The target is a DNA-binding HxlR family transcriptional regulator from Actinomycetes: MNDTKIGHDQGPCPIGRAGSLLGERWVLLILRDAMLGLRRFDEFRGHLGIADNILAGRLRRMVEAGLLVKTPYQDGNRIREEYRLTEAGADLAPVLRALADWGHRHTGGAEEAAPMRAVHVDCGGDLRPDNQCTRCGAKVGREEEAWIRPWHSPAPVRLAAPTAAAARRESATGATVVGSG

The starting design is a 74-residue minibinder: SLLEELLERREEVLEKYKGYTAEEILKGFNELKELVKEEAKKKGPEQAEYEENVFVMEMGQPFYNLIQKKKKEE

Modelled complex:
Amino acid sequence: MNDTKIGHDQGPCPIGRAGSLLGERWVLLILRDAMLGLRRFDEFRGHLGIADNILAGRLRRMVEAGLLVKTPYQDGNRIREEYRLTEAGADLAPVLRALADWGHRHTGGAEEAAPMRAVHVDCGGDLRPDNQCTRCGAKVGREEEAWIRPWHSPAPVRLAAPTAAAARRESATGATVVGSG
Amino acid sequence: SLLEELLERREEVLEKYKGYTAEEILKGFNELKELVKEEAKKKGPEQAEYEENVFVMEMGQPFYNLIQKKKKEE
């Protein structure tokens, strides 16, 4: 069961429910960095400059909400944990794109950086909000989407895929009922 | 790993590029990116994609800044 609803604060407005999670400071930026492939506590901390206790709390809340899942990985001779996107977390990519567009158009000061672009990796064409490529016409899946942030890097960053481990863990939760005997 | 070495020595890496043109620095960035990706392929395609992304996320800004500084000087 994937019912990780936050605080059971379940008002009827889905924007309100989403806002209760996404409106907490740092959550959108952590999500952005996870979309762009960061997974580890030290990576988020270093990139965002966020205090340890605040980052830990935000990551815990995002896991409880089902946006991220903790996943083991091998670090030399040690097993450590990292944070991977779930399908629900990855589904927020279009929301971040809309927010980036809004921010570029309405909050930019004297900075003259070109806007963030979402592109079709293989073709290079810009993606419409519904992920149709403006160059080749294809409806582009998440695995072929990349973001270009021209103030940050000359190279595109392919979006991180949600983890199969999150899907496998959800299946194992169902299997726990079978194993309780 | 190559990624870990580059990130631990990032200031040293960037210092070596200060004598180059903006075009050469961009080429060097892309070459390092491909080297990170190629080495990580030994660990599987998912790991290669992850390490390439981390390289870009961590080194992209410093290289972009250096490239822009060089363009202004030229």

The site combines helices and a loop around target residues 33–47 with a loop at target residues 149–160. The binder's helix 3 lies across both regions, while helix 2 meets target P154 and A155. All structures and binding outcomes here are computed predictions, not measurements.

Each mutant is made from, and compared with, the best design so far, called the reference. Residues belong to the binder unless marked as the target's.

## Mutant 1: L26F+Y50Q

How does L26F+Y50Q fare against the target compared with the reference?

Result: It is predicted to fare far worse. On helix 3, Y50 lies against target G37, R39 and R40 and hydrogen-bonds to target R40 and E43. Glutamine trades those bonds for one to the target G37 backbone, and M57 loses its backbone bond to target H152. On helix 2, F26 meets target P154 as leucine does, so Y50Q is the likelier cause.

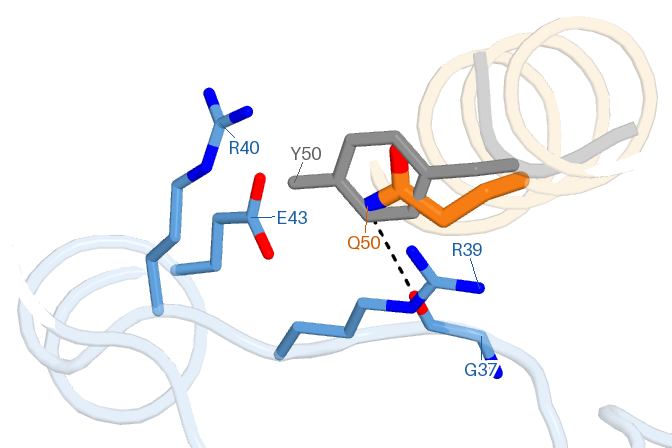
Y50Q near target G37, R39, R40 and E43, with the old side chain gray, the new one orange and target residues blue. These views use one predicted model apiece and draw its polar contacts as dashes; the description keeps to bonds found in a majority of the models.

## Mutant 2: M57A+Y64K

Would I regret ordering M57A+Y64K?

Result: Probably; predicted binding gets far worse. In the reference's helix 3, M57 nestles among target D33, L36, L38 and H47, and Y64 rests on target W151 and H152. The mutant has no reliable placement. Lost packing or the added charge could be responsible.

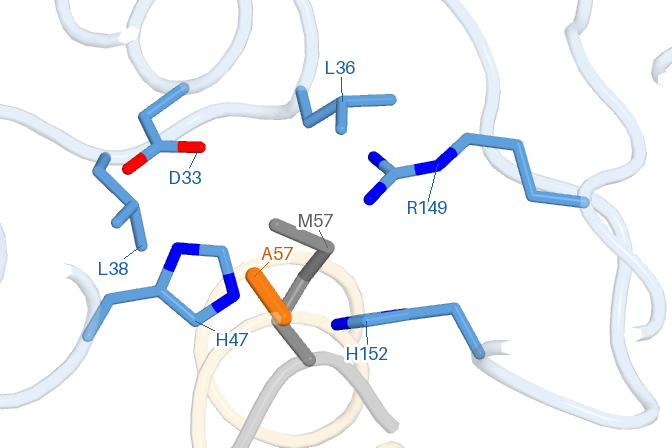
M57A among target D33, L36, L38, H47 and H152.

## Mutant 3: V54E+M57R

Is V54E+M57R likely to hurt the interaction?

Result: Yes, it is expected to hurt badly, and no dependable complex emerges. V54, on helix 3, only grazes target G37, L38 and E43. Both substitutions put charge near the target's leucines, where shedding water would plausibly be costly.

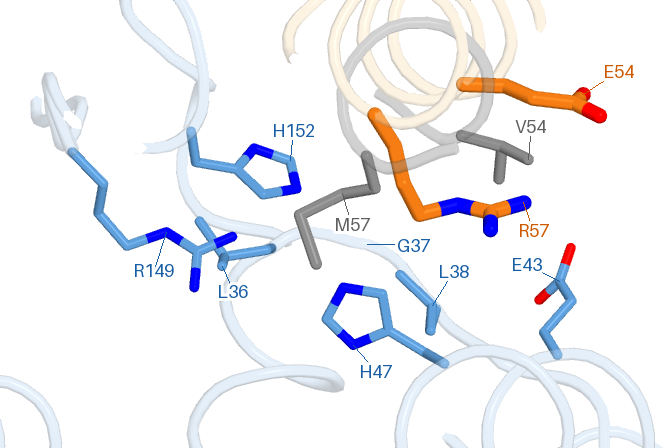
V54E and M57R near target L36, G37, L38, E43 and H47.

## Mutant 4: L26Y+N53I

Does binding get worse or better with L26Y+N53I?

Result: Far worse, by prediction, with the binding geometry uncertain. N53, on helix 3, touches target V157 and hydrogen-bonds to the target R158 backbone. Isoleucine's side chain cannot make that bond, though a bulky tyrosine beside target P154 may also contribute.

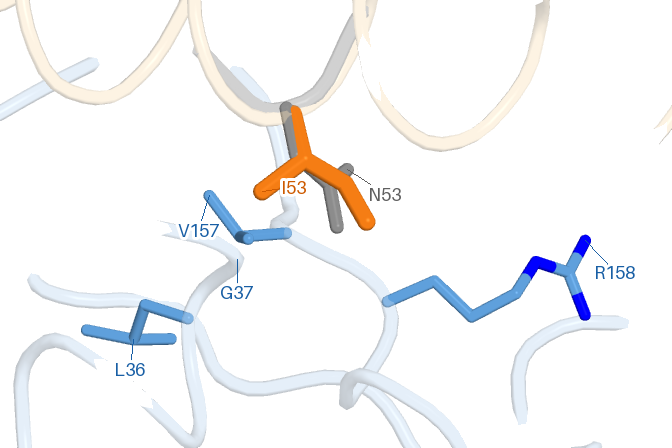
N53I overlaid on the reference pose, near target L36, G37, V157 and R158.

## Mutant 5: E4S+Y50I

With E4S+Y50I, does the binder become less sticky toward the target?

Result: Yes, much less sticky as modelled, with no convincing fit. E4, on helix 1, has no lasting target contact. Suspicion therefore falls on Y50I, which removes both the aromatic ring and its hydrogen-bonding hydroxyl.

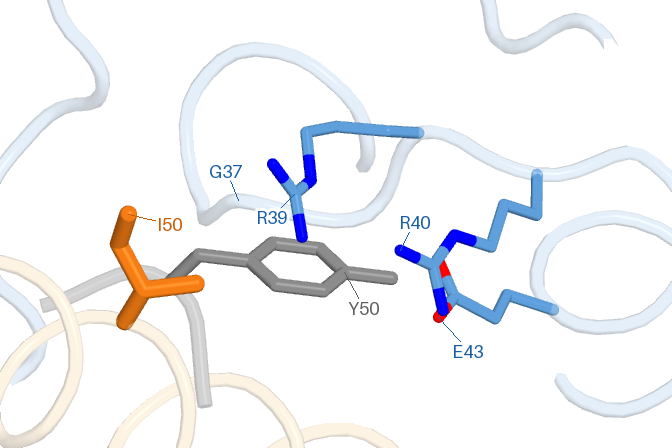
Y50I beside target G37, R39, R40 and E43.

## Mutant 6: N53F+M57L

How does N53F+M57L compare with the reference?

Result: It fares far worse in the prediction and cannot be placed reliably. Phenylalanine lacks the amide that bonds to target R158, and branched leucine may fit near target L36 and L38 less well than flexible methionine. The pair does not separate these effects.

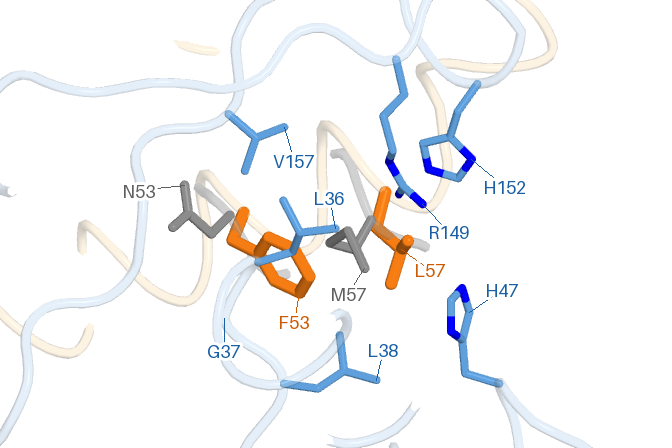
N53F and M57L near target L36, L38, H47, H152 and V157.

## Mutant 7: L26T+V56T

Is L26T+V56T something I'd regret ordering, binding-wise?

Result: Not really; predicted binding is about unchanged. T26 only brushes target P154, while T56, on helix 3 and shaped like valine, keeps its contact with target V157. New contacts from F29 to target A155 and I67 to target P154 may compensate. The starting design remains the reference.

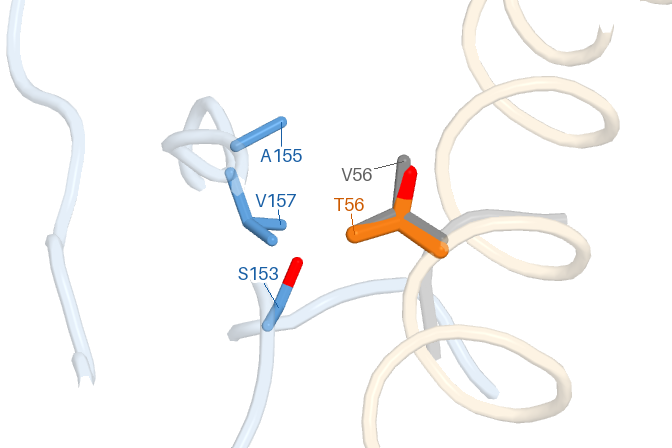
V56T beside target S153, A155 and V157.

## Mutant 8: N53S+Y64M

Is N53S+Y64M likely to harm the interaction?

Result: Yes, the predicted harm is large, and the pose is unresolved. Serine is polar but may be too short to reach the target R158 backbone. Methionine also removes the ring lying against target W151 and H152.

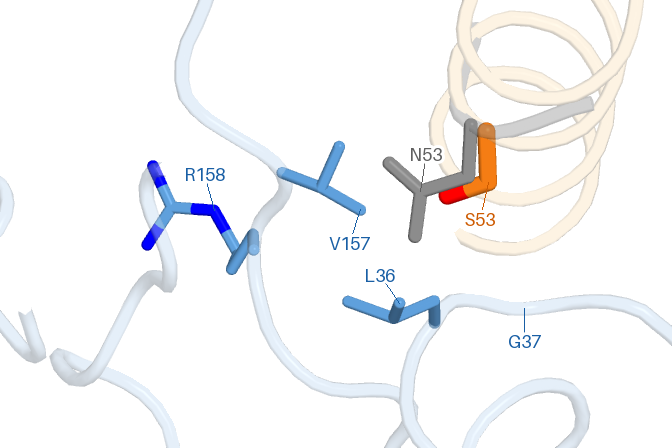
N53S overlaid on the reference pose, near target L36, G37, V157 and R158.

## Mutant 9: N53L+Y64M

Is binding worse or better with N53L+Y64M?

Result: Much worse, as computed, again without a trustworthy pose. Leucine is about asparagine's size but cannot replace its hydrogen bond to target R158. Every N53 replacement fares poorly, suggesting that the amide matters, although each comes with another substitution.

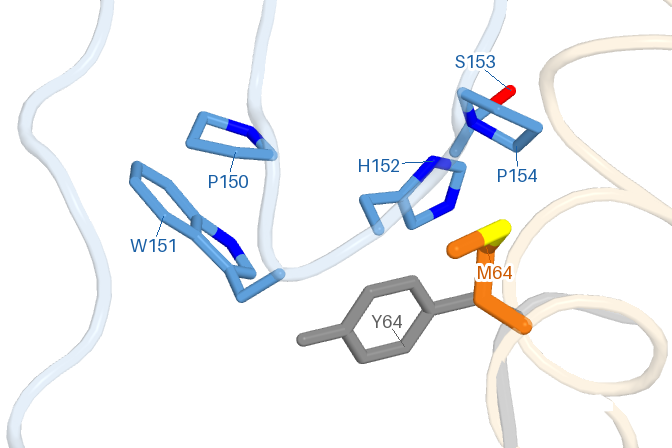
Y64M overlaid on the reference pose, along target P150 to P154.

## Mutant 10: M57S

Does M57S make the binder less sticky?

Result: Yes, it is predicted to be far less sticky, with no well-defined bound position. This substitution isolates M57. Small, polar serine presumably cannot fill the space among target D33, L36, L38 and H47, consistent with methionine acting as an anchor.

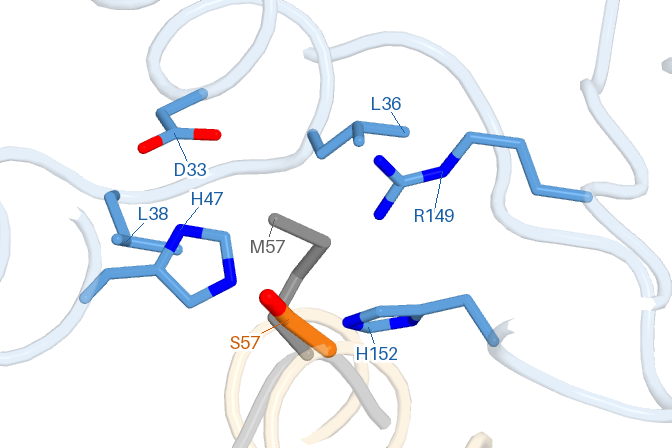
M57S among target D33, L36, L38, H47 and H152.

## Mutant 11: Y50A

How does Y50A fare relative to the reference?

Result: Its computed binding is far worse, and its placement is doubtful. Alanine can neither cover target R39 and R40 nor reach target E43. Together with the glutamine and isoleucine mutants, this suggests that the site favors tyrosine's combination of flat ring and polar tip.

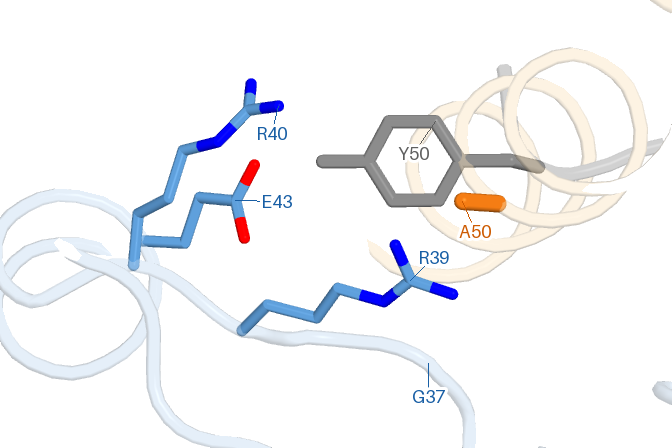
Y50A beside target G37, R39, R40 and E43.

## Mutant 12: Y64F

Would I regret ordering Y64F?

Result: Not really; modelled binding stays about the same. Phenylalanine still lies against target W151 and H152 and adds target P150, though M57 loses its backbone bond to target H152. The hydroxyl seems dispensable here. The reference is unchanged.

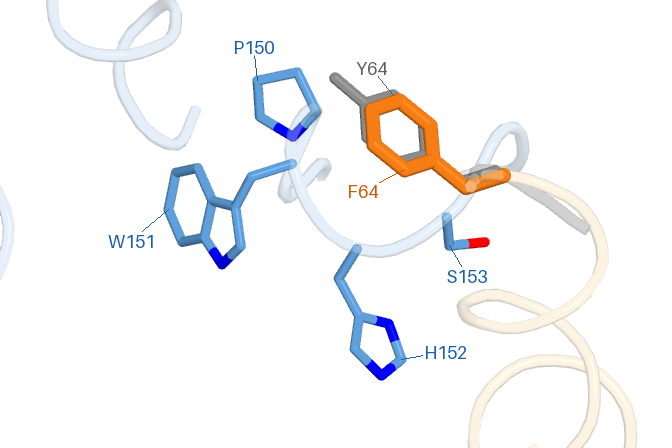
Y64F along target P150, W151, H152 and S153.

## Mutant 13: E46L

Is E46L likely to hurt the interaction?

Result: Yes, it is expected to hurt. E46, on helix 3, forms a salt bridge with target R84, whereas leucine finds no stable partner. Losing that charge pair is the probable cost.

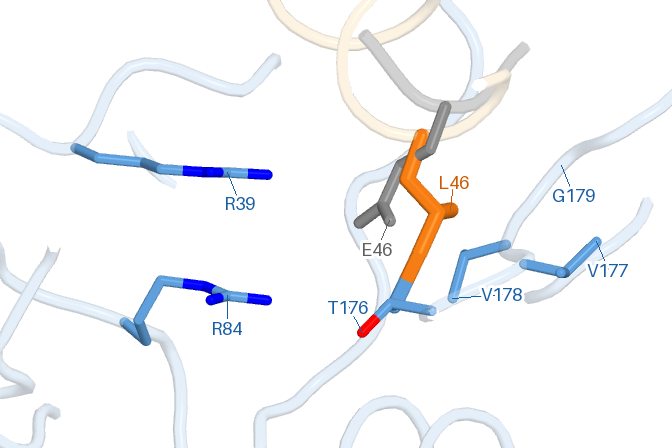
E46L with target R39, R84 and T176 to G179.

## Mutant 14: F29Y+E46K

Does binding get worse or better with F29Y+E46K?

Result: Far worse, the prediction says, with no credible bound arrangement. Lysine may repel target R84. Tyrosine also adds a hydroxyl to F29, the helix 2 ring resting on target P154, so charge reversal need not be the whole explanation.

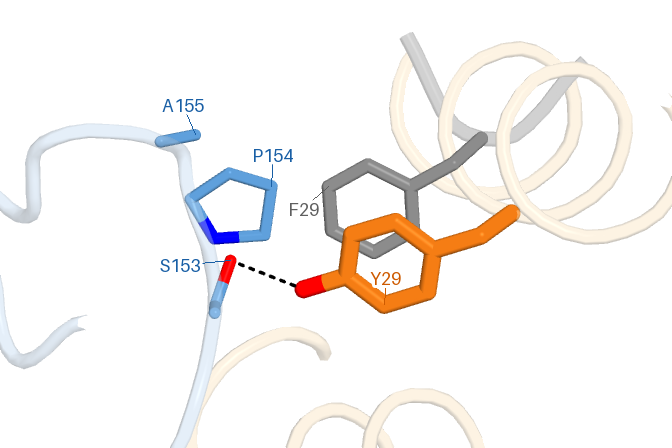
F29Y beside target S153, P154 and A155.

## Mutant 15: F29W

With F29W, does the binder become less sticky?

Result: Yes, less sticky as modelled. Tryptophan keeps target P154 and reaches target A155, but Y64 loses contact with target H152. The larger ring may disturb the neighboring fit along this loop.

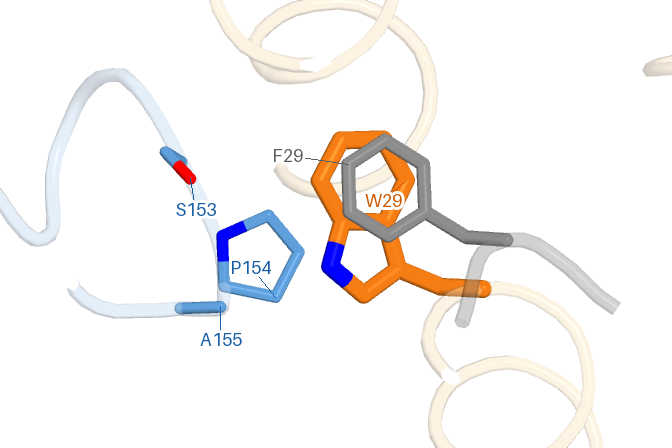
F29W beside target S153, P154 and A155.

## Mutant 16: Y64Q

How does Y64Q fare compared with the reference?

Result: It is predicted to fare better. Glutamine gives up tyrosine's packing on target W151 and H152, instead hydrogen-bonding to the target P150 backbone and touching target S153 and P154. I67 gains target P154, and F29 replaces K33 against target A155. A flexible amide plausibly suits the loop's backbone, offering a bond that phenylalanine cannot. Y64Q is carried forward.

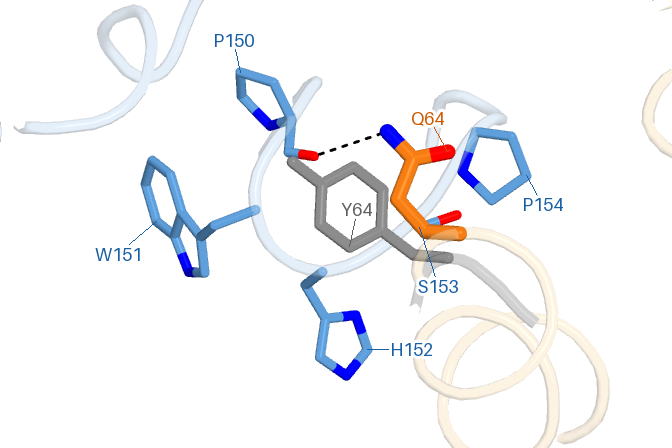
Y64Q along target P150 to P154.

## Mutant 17: N30Y+E58H

Is N30Y+E58H something I'd regret ordering?

Result: No, it improves predicted binding. On helix 2, N30 scarcely reaches target A155, while tyrosine lies against it and hydrogen-bonds to the target P154 backbone. On helix 3, E58 has no steady partner, while histidine meets target L38, E43 and H47 and bonds to the target E43 backbone. Removing a negative charge near that glutamate may help.

N53 also gains a bond to the target L36 backbone, V54 settles against target E43, and K33 takes target A155 back from F29. Both substitutions join the reference, their separate contributions unknown.

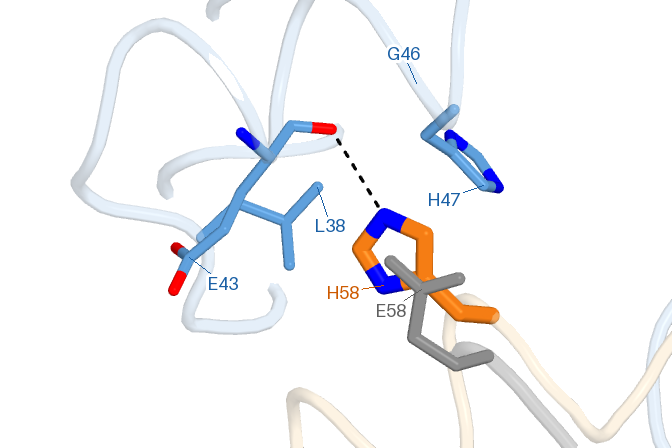
E58H near target L38, E43, G46 and H47.

## Mutant 18: V56L+H58M

Is V56L+H58M likely to hurt the interaction?

Result: No, it is expected to help. L56 keeps the contact with target V157. M58 lies on target G46 and H47, giving up histidine's contacts with target L38 and E43. Elsewhere, Y30 loses its hydrogen bond, K33 leaves target A155 and N53 leaves target V157. Better hydrophobic fit is possible, but the contacts alone do not explain the gain. Both substitutions are kept.

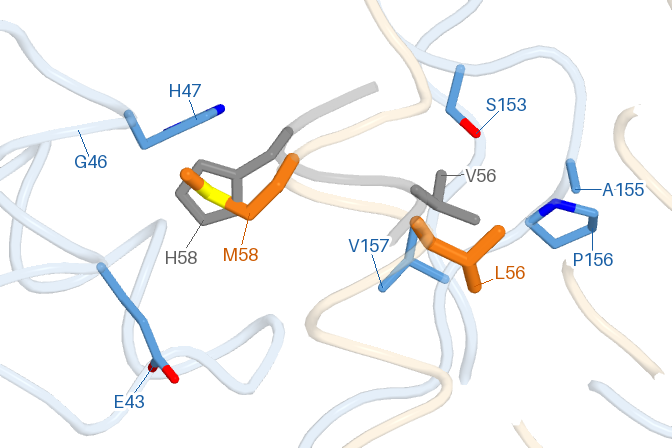
V56L and H58M near target E43, G46, H47 and V157.

## What the target favors

The best design is N30Y+V56L+E58M+Y64Q, predicted to bind far better than the start, with a confidently modelled interface: SLLEELLERREEVLEKYKGYTAEEILKGFYELKELVKEEAKKKGPEQAEYEENVFLMMMGQPFQNLIQKKKKEE

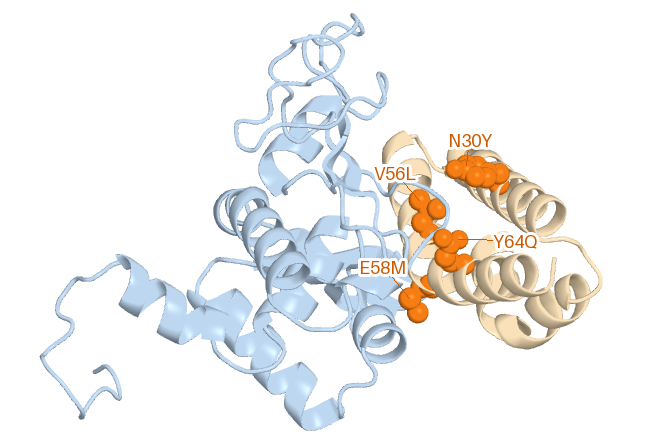
The final complex, with the target pale blue, the binder pale orange and side chains that differ from the start as orange spheres.

The predictions favor two anchors on helix 3: tyrosine at 50, packing and hydrogen-bonding around target R39, R40 and E43, and methionine at 57, against target D33, L36, L38 and H152. Around them, they favor bonds to the target's backbone, from N53 to target L36 and R158, from Q64 to target P150, and from the main chain at 57 and 61 to target H152.

At the edges, the predictions favor F29 and Y30 over target P154 and A155, leucine at 56 against target V157, and an uncharged side chain at 58 near target H47. Support for positions 30, 53, 56 and 58 comes only from paired substitutions.

They disfavor shrinking either anchor, replacing N53, adding charge at 54 and 57 together, and enlarging F29. They also favor keeping E46 in the starting design, although its salt bridge is not among the final contacts.